How does a binder grip a surface that is part grease and part exposed loop? This site on a bacterial DNA-binding protein mixes nonpolar side chains with glycine-rich stretches that offer mainly backbone, so a nanobody has both packing and hydrogen bonding to satisfy. Every structure and binding effect here is computed, not measured.

Target: MFTASDIIHSHTRANLLEDGDLVDVSALAREAGFKMPVAVTRAVWADCVAWSQDDTKRKHVPQDEQGRLWDVLFMARNFAARGGDANRVPFALHRVPREGRGHQARIVTLHMHIGPGDDAEPVITIMQPTED

Starting nanobody: QVQLQESGGGLVQAGGSLRLSCAASGSISSLNVMTWYRQAPGKQREWVATMWPHGNTIYASSVEGRFTLSRDNAKNTVYLQMNSLKPEDTAVYYCNLWTITSEYWGQGTQVTVSS

Here is the predicted structure of the unmutated complex.
Amino acid sequence: MFTASDIIHSHTRANLLEDGDLVDVSALAREAGFKMPVAVTRAVWADCVAWSQDDTKRKHVPQDEQGRLWDVLFMARNFAARGGDANRVPFALHRVPREGRGHQARIVTLHMHIGPGDDAEPVITIMQPTED
Amino acid sequence: QVQLQESGGGLVQAGGSLRLSCAASGSISSLNVMTWYRQAPGKQREWVATMWPHGNTIYASSVEGRFTLSRDNAKNTVYLQMNSLKPEDTAVYYCNLWTITSEYWGQGTQVTVSS
């Protein structure tokens, strides 16, 4: 049996960050020129940011998570500067996929969403096009 | 460089109405968030209402149903229509604008609601 308080608690941004469904990337985002807090979804992290020693061995391409995250944030910022009047703005970048055998960077589309945080402040979430 | 100018404040009797304006001068990215805050004497600043880039709006529970945001994009102006005013609405009202890269504040406009 769920109460309204339980439902609200389980969907807050603070809870999503605590549970790892969102990953706070605001520190590097500030260096890329963002004024608002920024988080990426777990799915975006796994696809576009995460990189292990095993990935380097399989792909024969050394990368690291900070560089991959920077590319996400830099492209999000550049597309945001091009304008728009939607709360959800698509942008694209090239990254080396973690799956498959190819080592060449391939294009991926992500969405940048601007919406209220838990205190109604503007916050940014970077997500895959299929996520809500 | 962006500057925000609030207007429309004043003295009004309880139950009355006022319309506040926040006009932005300068070049502004269309991807922006406009927010009204208010601060009563001796109290912390309180969020009132927010206009999101697509035009959707959210309100603090204390004003929902009484206050309405609207936007005139050609004039870079957001309006706060305040109806059914109460003495508790007495405050300096501040306009705030967020872009991806910047945050701006106006100087504020006084609203006084007498009983």
């Amino acid at each position: 049996m769920f109460t309204a308080s339980d439902i609200i608690h389980s969907h807050t941004r603070a809870n999503l960050l605590e549970d790892g469904d969102l990953v706070d990337v605001s520190a590097l985002a500030r260096e890329a020129g963002f004024k608002m807090p920024v988080a990426v979804t777990r799915a975006v992290w796994a696809d576009c940011v995460a990189w292990s020693q095993d990935d380097t061995k399989r792909k024969h391409v050394p990368q690291d998570e900070q560089g991959r995250l920077w590319d996400v944030l830099f492209m999000a910022r550049n597309f945001a500067a091009r304008g728009g009047d939607a709360n959800r703005v698509p942008f694209a970048l090239h990254r080396v996929p973690r799956e498959g055998r190819g080592h060449q960077a391939r294009i991926v589309t992500l969405h940048m969403h601007i919406g209220p945080g838990d205190d109604a402040e503007p916050v940014i979430t970077i997500m895959q096009p299929t996520e809500d | 460089q962006v500057q925000l100018q609030e207007s429309g404040g004043g003295l009004v009797q309880a139950g009355g109405s006022l319309r506040l304006s926040c006009a932005a001068s300068g070049s502004i990215s269309s991807l922006n968030v406009m927010t009204w805050y208010r601060q009563a004497p001796g109290k912390q600043r309180e969020w009132v209402a927010t206009m999101w880039p697509h035009g959707n709006t959210i309100y603090a529970s204390s004003v929902e149903g009484r206050f309405t945001l609207s936007r005139d994009n050609a004039k870079n102006t957001v309006y706060l229509q305040m109806n059914s005013l109460k003495p508790e609405d007495t405050a300096v009202y501040y306009c705030n604008l967020w872009t991806i890269t910047s945050e701006y504040w106006g100087q504020g406009t006084q609203v006084t609601v007498s009983s």

Numbering runs sequentially along each chain, not by an antibody scheme. Mutations are always in the binder, and each step is made on, and compared with, the best so far: the working design.

Problem: P53, in CDR2, grazes the target's D85, A86 and N87. Does P53L make the binder stick better?

Solution: No, predicted binding worsens, and the complex has no reliable pose. Leucine may fit this loop poorly, though there are no contacts to confirm it.

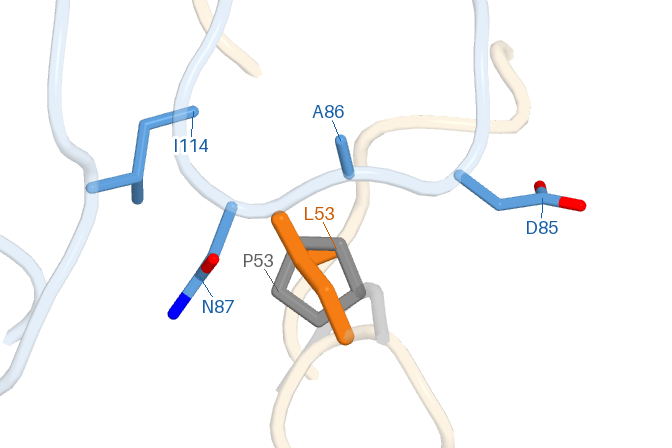
P53L near target D85, A86 and N87, with the old side chain gray, the new one orange and the target's residues blue. The close-ups each come from a single predicted structure, whose polar contacts are dashed; the description keeps to bonds found in a majority of the models.

Problem: In CDR1, S29 makes no lasting contact and L31 rests on target A80, V89 and I114. In CDR2, P53 grazes the D85 loop and N56 hydrogen-bonds to target N87. What are S29T, L31Y, P53L and N56M together likely to do?

Solution: Likely diminish binding, again with no dependable pose. P53L already hurts alone, so the other three cannot be judged.

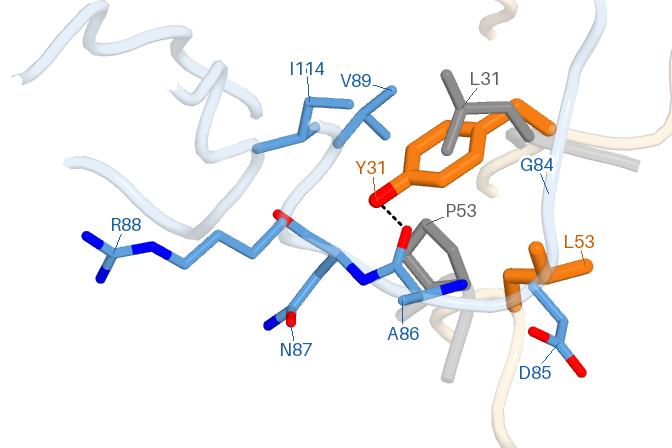
L31Y and P53L beside target G84 to V89 and I114.

Problem: T101, in CDR3, lightly brushes target G33, K35 and R77. Where does T101I stand against the working design?

Solution: Behind it in predicted binding, with the pose uncertain. Threonine's hydroxyl may suit these charged neighbors better than an aliphatic branch does.

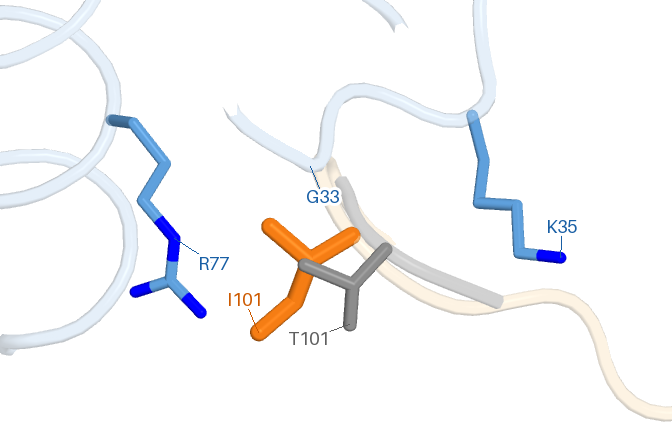
T101I near target G33, K35 and R77.

Problem: Assume T101V is introduced at that same light contact. Is binding predicted to drop?

Solution: Yes, sharply, and no trustworthy pose emerges. Valine is nearly threonine's shape, with a methyl for the hydroxyl, which points to polarity more than size.

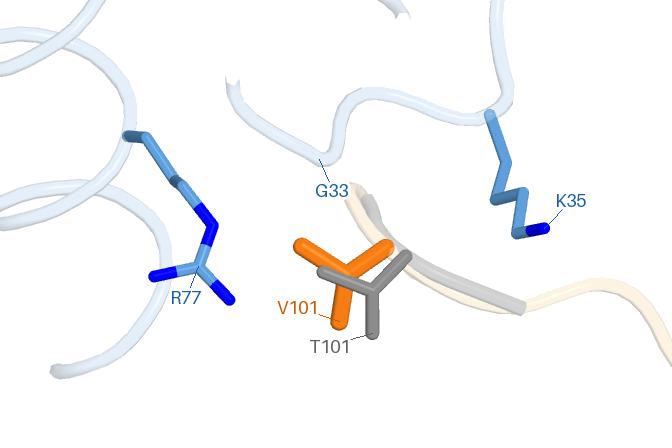
T101V near target G33, K35 and R77.

Problem: S30 in CDR1 skims target G83 to D85, and S102 in CDR3 skims target K35. Is S30A with S102G an upgrade?

Solution: No, more of a predicted sidegrade. The pose shifts: A30 meets target G84 and makes a backbone hydrogen bond with R82, while L31 trades target A80 for N87, R88 and M112. W47 leaves target A120, and H54 loses its bond to N87. Gains and losses seem to cancel.

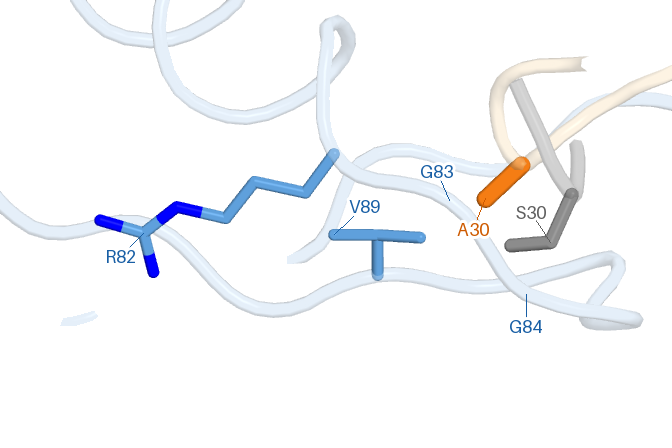
S30A near target R82, G83 and G84, with the old binder laid onto the new pose.

Problem: H54, in CDR2, makes backbone hydrogen bonds with target D85 and N87. Any binding penalty from H54D?

Solution: None; it brings a large predicted bonus and joins the working design. D54 keeps both bonds, adds another to N87 and packs against it, while the binder's N56 gives up its own bond there. A short carboxylate is a good acceptor for asparagine's amide, which may explain the gain.

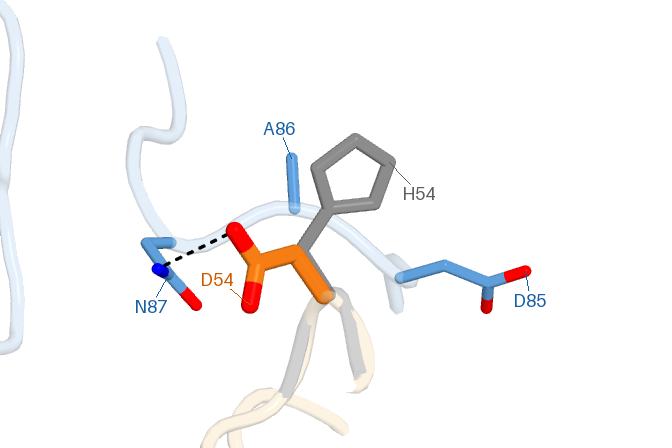
H54D beside target D85, A86 and N87.

Problem: S30 now hydrogen-bonds to the backbone of target G83. Does S30N improve the grip?

Solution: No, predicted binding stays roughly where it was. N30 keeps the bond and leans on target G83 and G84, extra contact that apparently adds little.

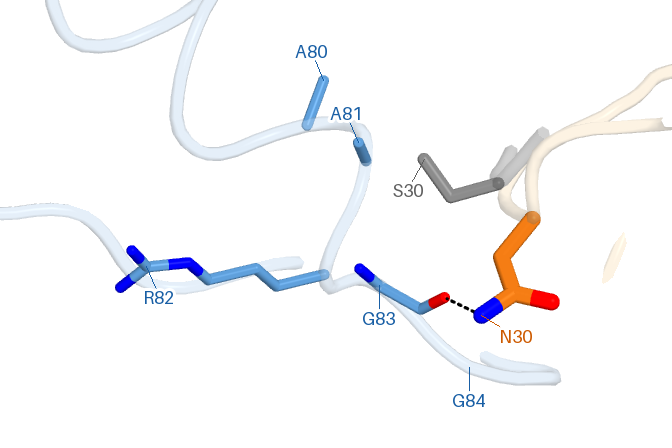
S30N beside target A80 to G84.

Problem: In CDR3, I100 lies against target F34, M36, A80 and I124 and bonds backbone to backbone with K35. T101 now rests on target R77. What is I100W plus T101W likely to do?

Solution: Likely nothing much. W100 reaches target M112 but loses M36 and the K35 bond, while W101 spreads over G33, F34, R77, A80 and A81. L31 comes off target A80 and V89. The new packing may just repay these losses, so threonine is dispensable at 101 in this pairing.

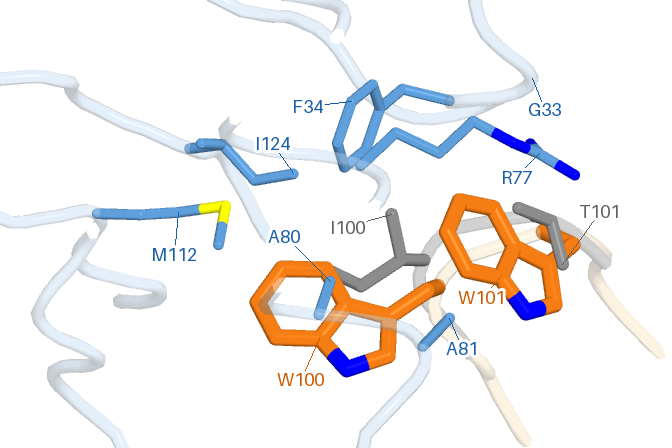
I100W and T101W among target G33, F34, R77, A80, A81, M112 and I124.

Problem: T99, also in CDR3, only grazes target K35 and M36, while I100 sits on the F34 patch. Where does T99W with I100W stand?

Solution: Far behind the working design in the prediction, with no settled pose. W100 was tolerated beside W101, so suspicion falls on W99 or on crowding between this pair.

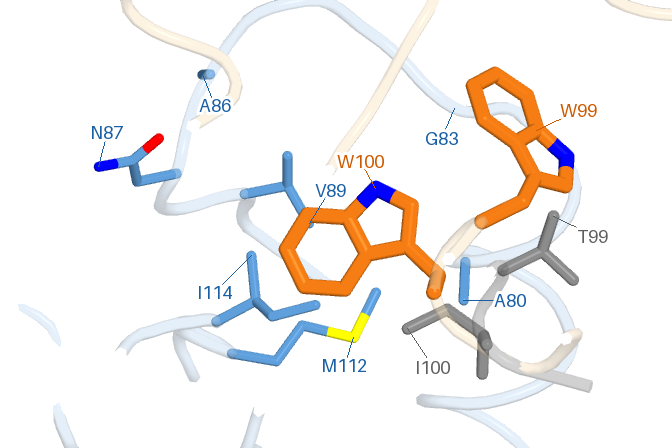
I100W and T99W, shown with target A80, N87, V89, M112 and I114.

Problem: S30 bonds to target G83, L31 contacts A80, V89 and I114, V33 touches P122, and I58 skims P116 and A120. Assume S30V, L31F, V33M and I58T are introduced. Is binding predicted to drop?

Solution: Yes, steeply. V30 loses the hydrogen bond and T58 makes no lasting contact, although F31 adds target G83 and N87, and M33 adds I114. More packing need not mean a better fit, but no single culprit can be named.

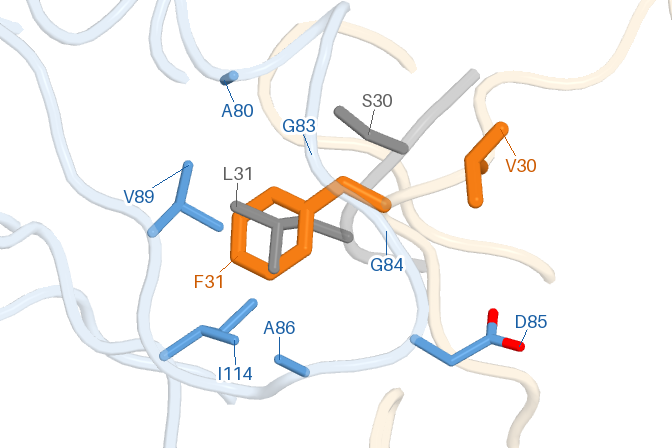
L31F and S30V near target A80, G83, G84, V89 and I114.

Problem: L31 sits on target A80, V89 and I114, and I100 on the F34 patch. P53 and S102 brush the target's D85 loop and K35, respectively. Is combining L31I, P53I, I100V and S102D an upgrade?

Solution: No, a predicted downgrade. I53 settles onto target D85, A86 and N87, but I31 loses its hold, V100 gives up M36 and I124, and D54 drops its backbone bond to N87. Losing leucine's packing is a plausible cause, though not isolated.

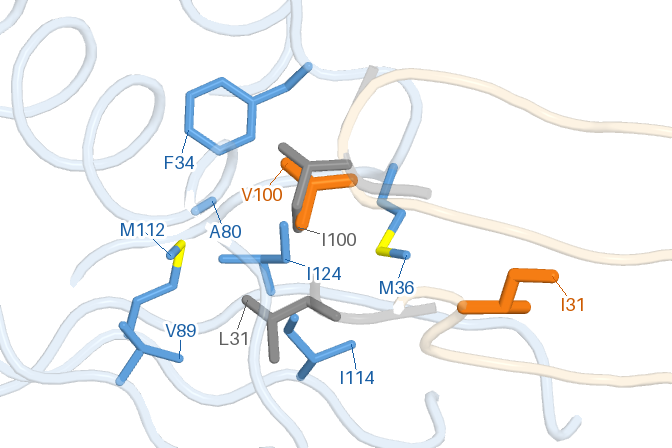
I100V and L31I near target F34, M36, A80, V89 and I114.

Problem: W52, in CDR2, covers target I114, G115, P116 and P122. Any binding penalty from W52I?

Solution: Yes, a heavy predicted penalty, and the pose becomes unreliable. A flat ring can lie across glycine and proline in a way that branched isoleucine probably cannot.

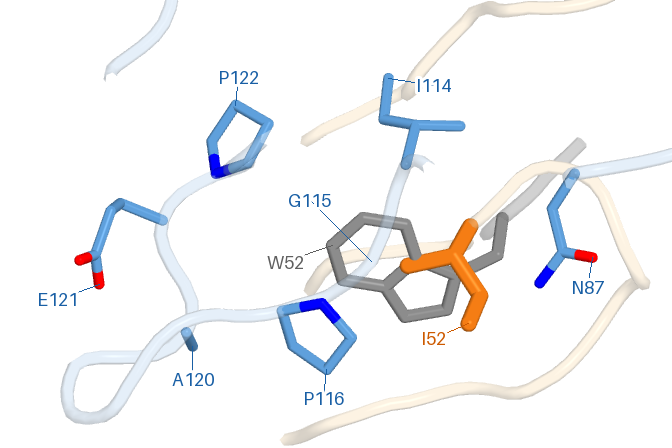
W52I near target I114, G115, P116 and P122.

Problem: With W52 on that strand and S102 skimming target K35, do W52F and S102D make the binder stick better?

Solution: Yes, predicted binding improves, and both carry forward. F52 retains only target G115 and P116, and D102 still just grazes K35. Elsewhere, L31 gains target G83 and a backbone bond with G84, and P53 meets D85. That resettling, or attraction between aspartate and lysine, could help; neither mutation can be credited alone.

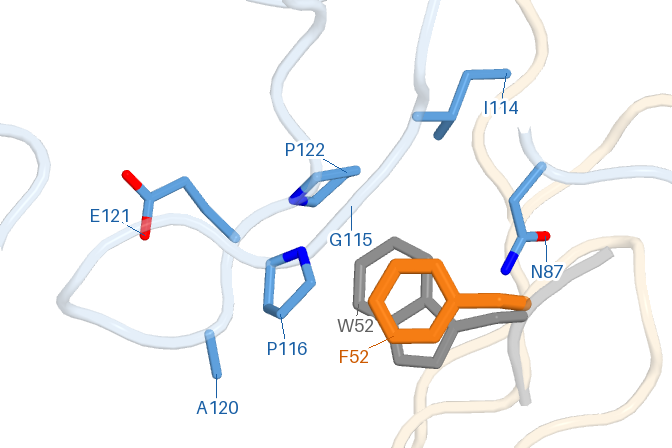
W52F near target I114, G115, P116 and P122.

Problem: V33 touches target P122, T50 grazes A120, F52 covers G115 and P116, and W98 spans K35, M36 and P122. What are V33S, T50W, F52H and W98L likely to do?

Solution: Likely diminish binding greatly, leaving no credible pose. Three nonpolar contacts shrink or turn polar while bulk arrives at 50, and any of these could be responsible.

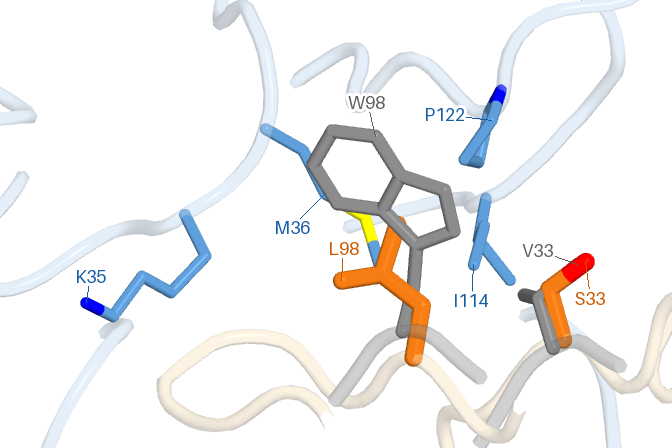
W98L and V33S near target K35, M36, I114 and P122.

Problem: The binder's M34 makes no lasting contact. F52 covers target G115 and P116, P53 meets D85, and I100 holds F34, A80 and the K35 backbone. Where does a variant with M34R, F52W, P53I and I100V stand?

Solution: Ahead in predicted binding, so it becomes the working design. W52 regains target I114 and P122. I53 contacts D85, A86, N87 and I114, and its backbone bonds to N87. V100 preserves isoleucine's contacts, and R34 stays clear of the target. Fuller CDR2 packing is a likely contributor. Since P53I and I100V also appeared in a weaker variant, context seems to matter.

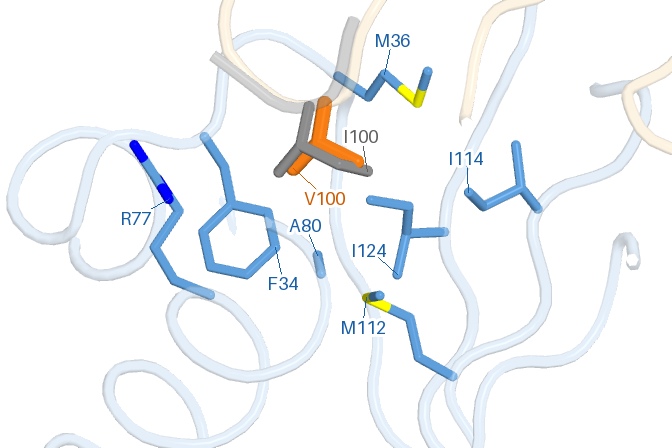
I100V near target F34, M36 and A80.

This is the best design overall, carrying M34R, P53I, H54D, I100V and S102D. It is predicted to bind far better than the start, with a confidently modelled interface.

Final nanobody: QVQLQESGGGLVQAGGSLRLSCAASGSISSLNVRTWYRQAPGKQREWVATMWIDGNTIYASSVEGRFTLSRDNAKNTVYLQMNSLKPEDTAVYYCNLWTVTDEYWGQGTQVTVSS

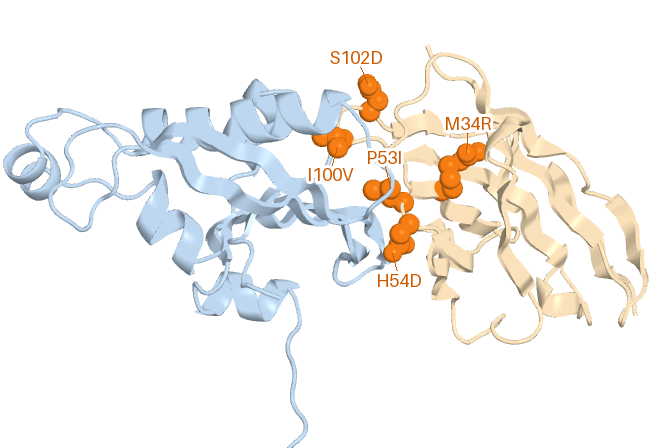
The final complex, with the target pale blue, the binder pale orange and side chains that differ from the start as orange spheres.

So what does this target want? The predictions most clearly favor aspartate at binder position 54, hydrogen-bonding to target N87. They favor an aromatic ring at 52 over target G115 and P116, and leucine at 31 against A80 and V89. The best design also keeps W98 across target K35, M36 and P122, sets isoleucine at 53 against the N87 loop, and uses a modest nonpolar residue at 100 to touch F34 and bond with the K35 backbone.

The predictions argue against isoleucine at 52, leucine at 53, a lone swap of T101 for valine or isoleucine, and paired tryptophans at 99 and 100. Adding bulk simply to touch more of the target is no reliable route to a predicted gain.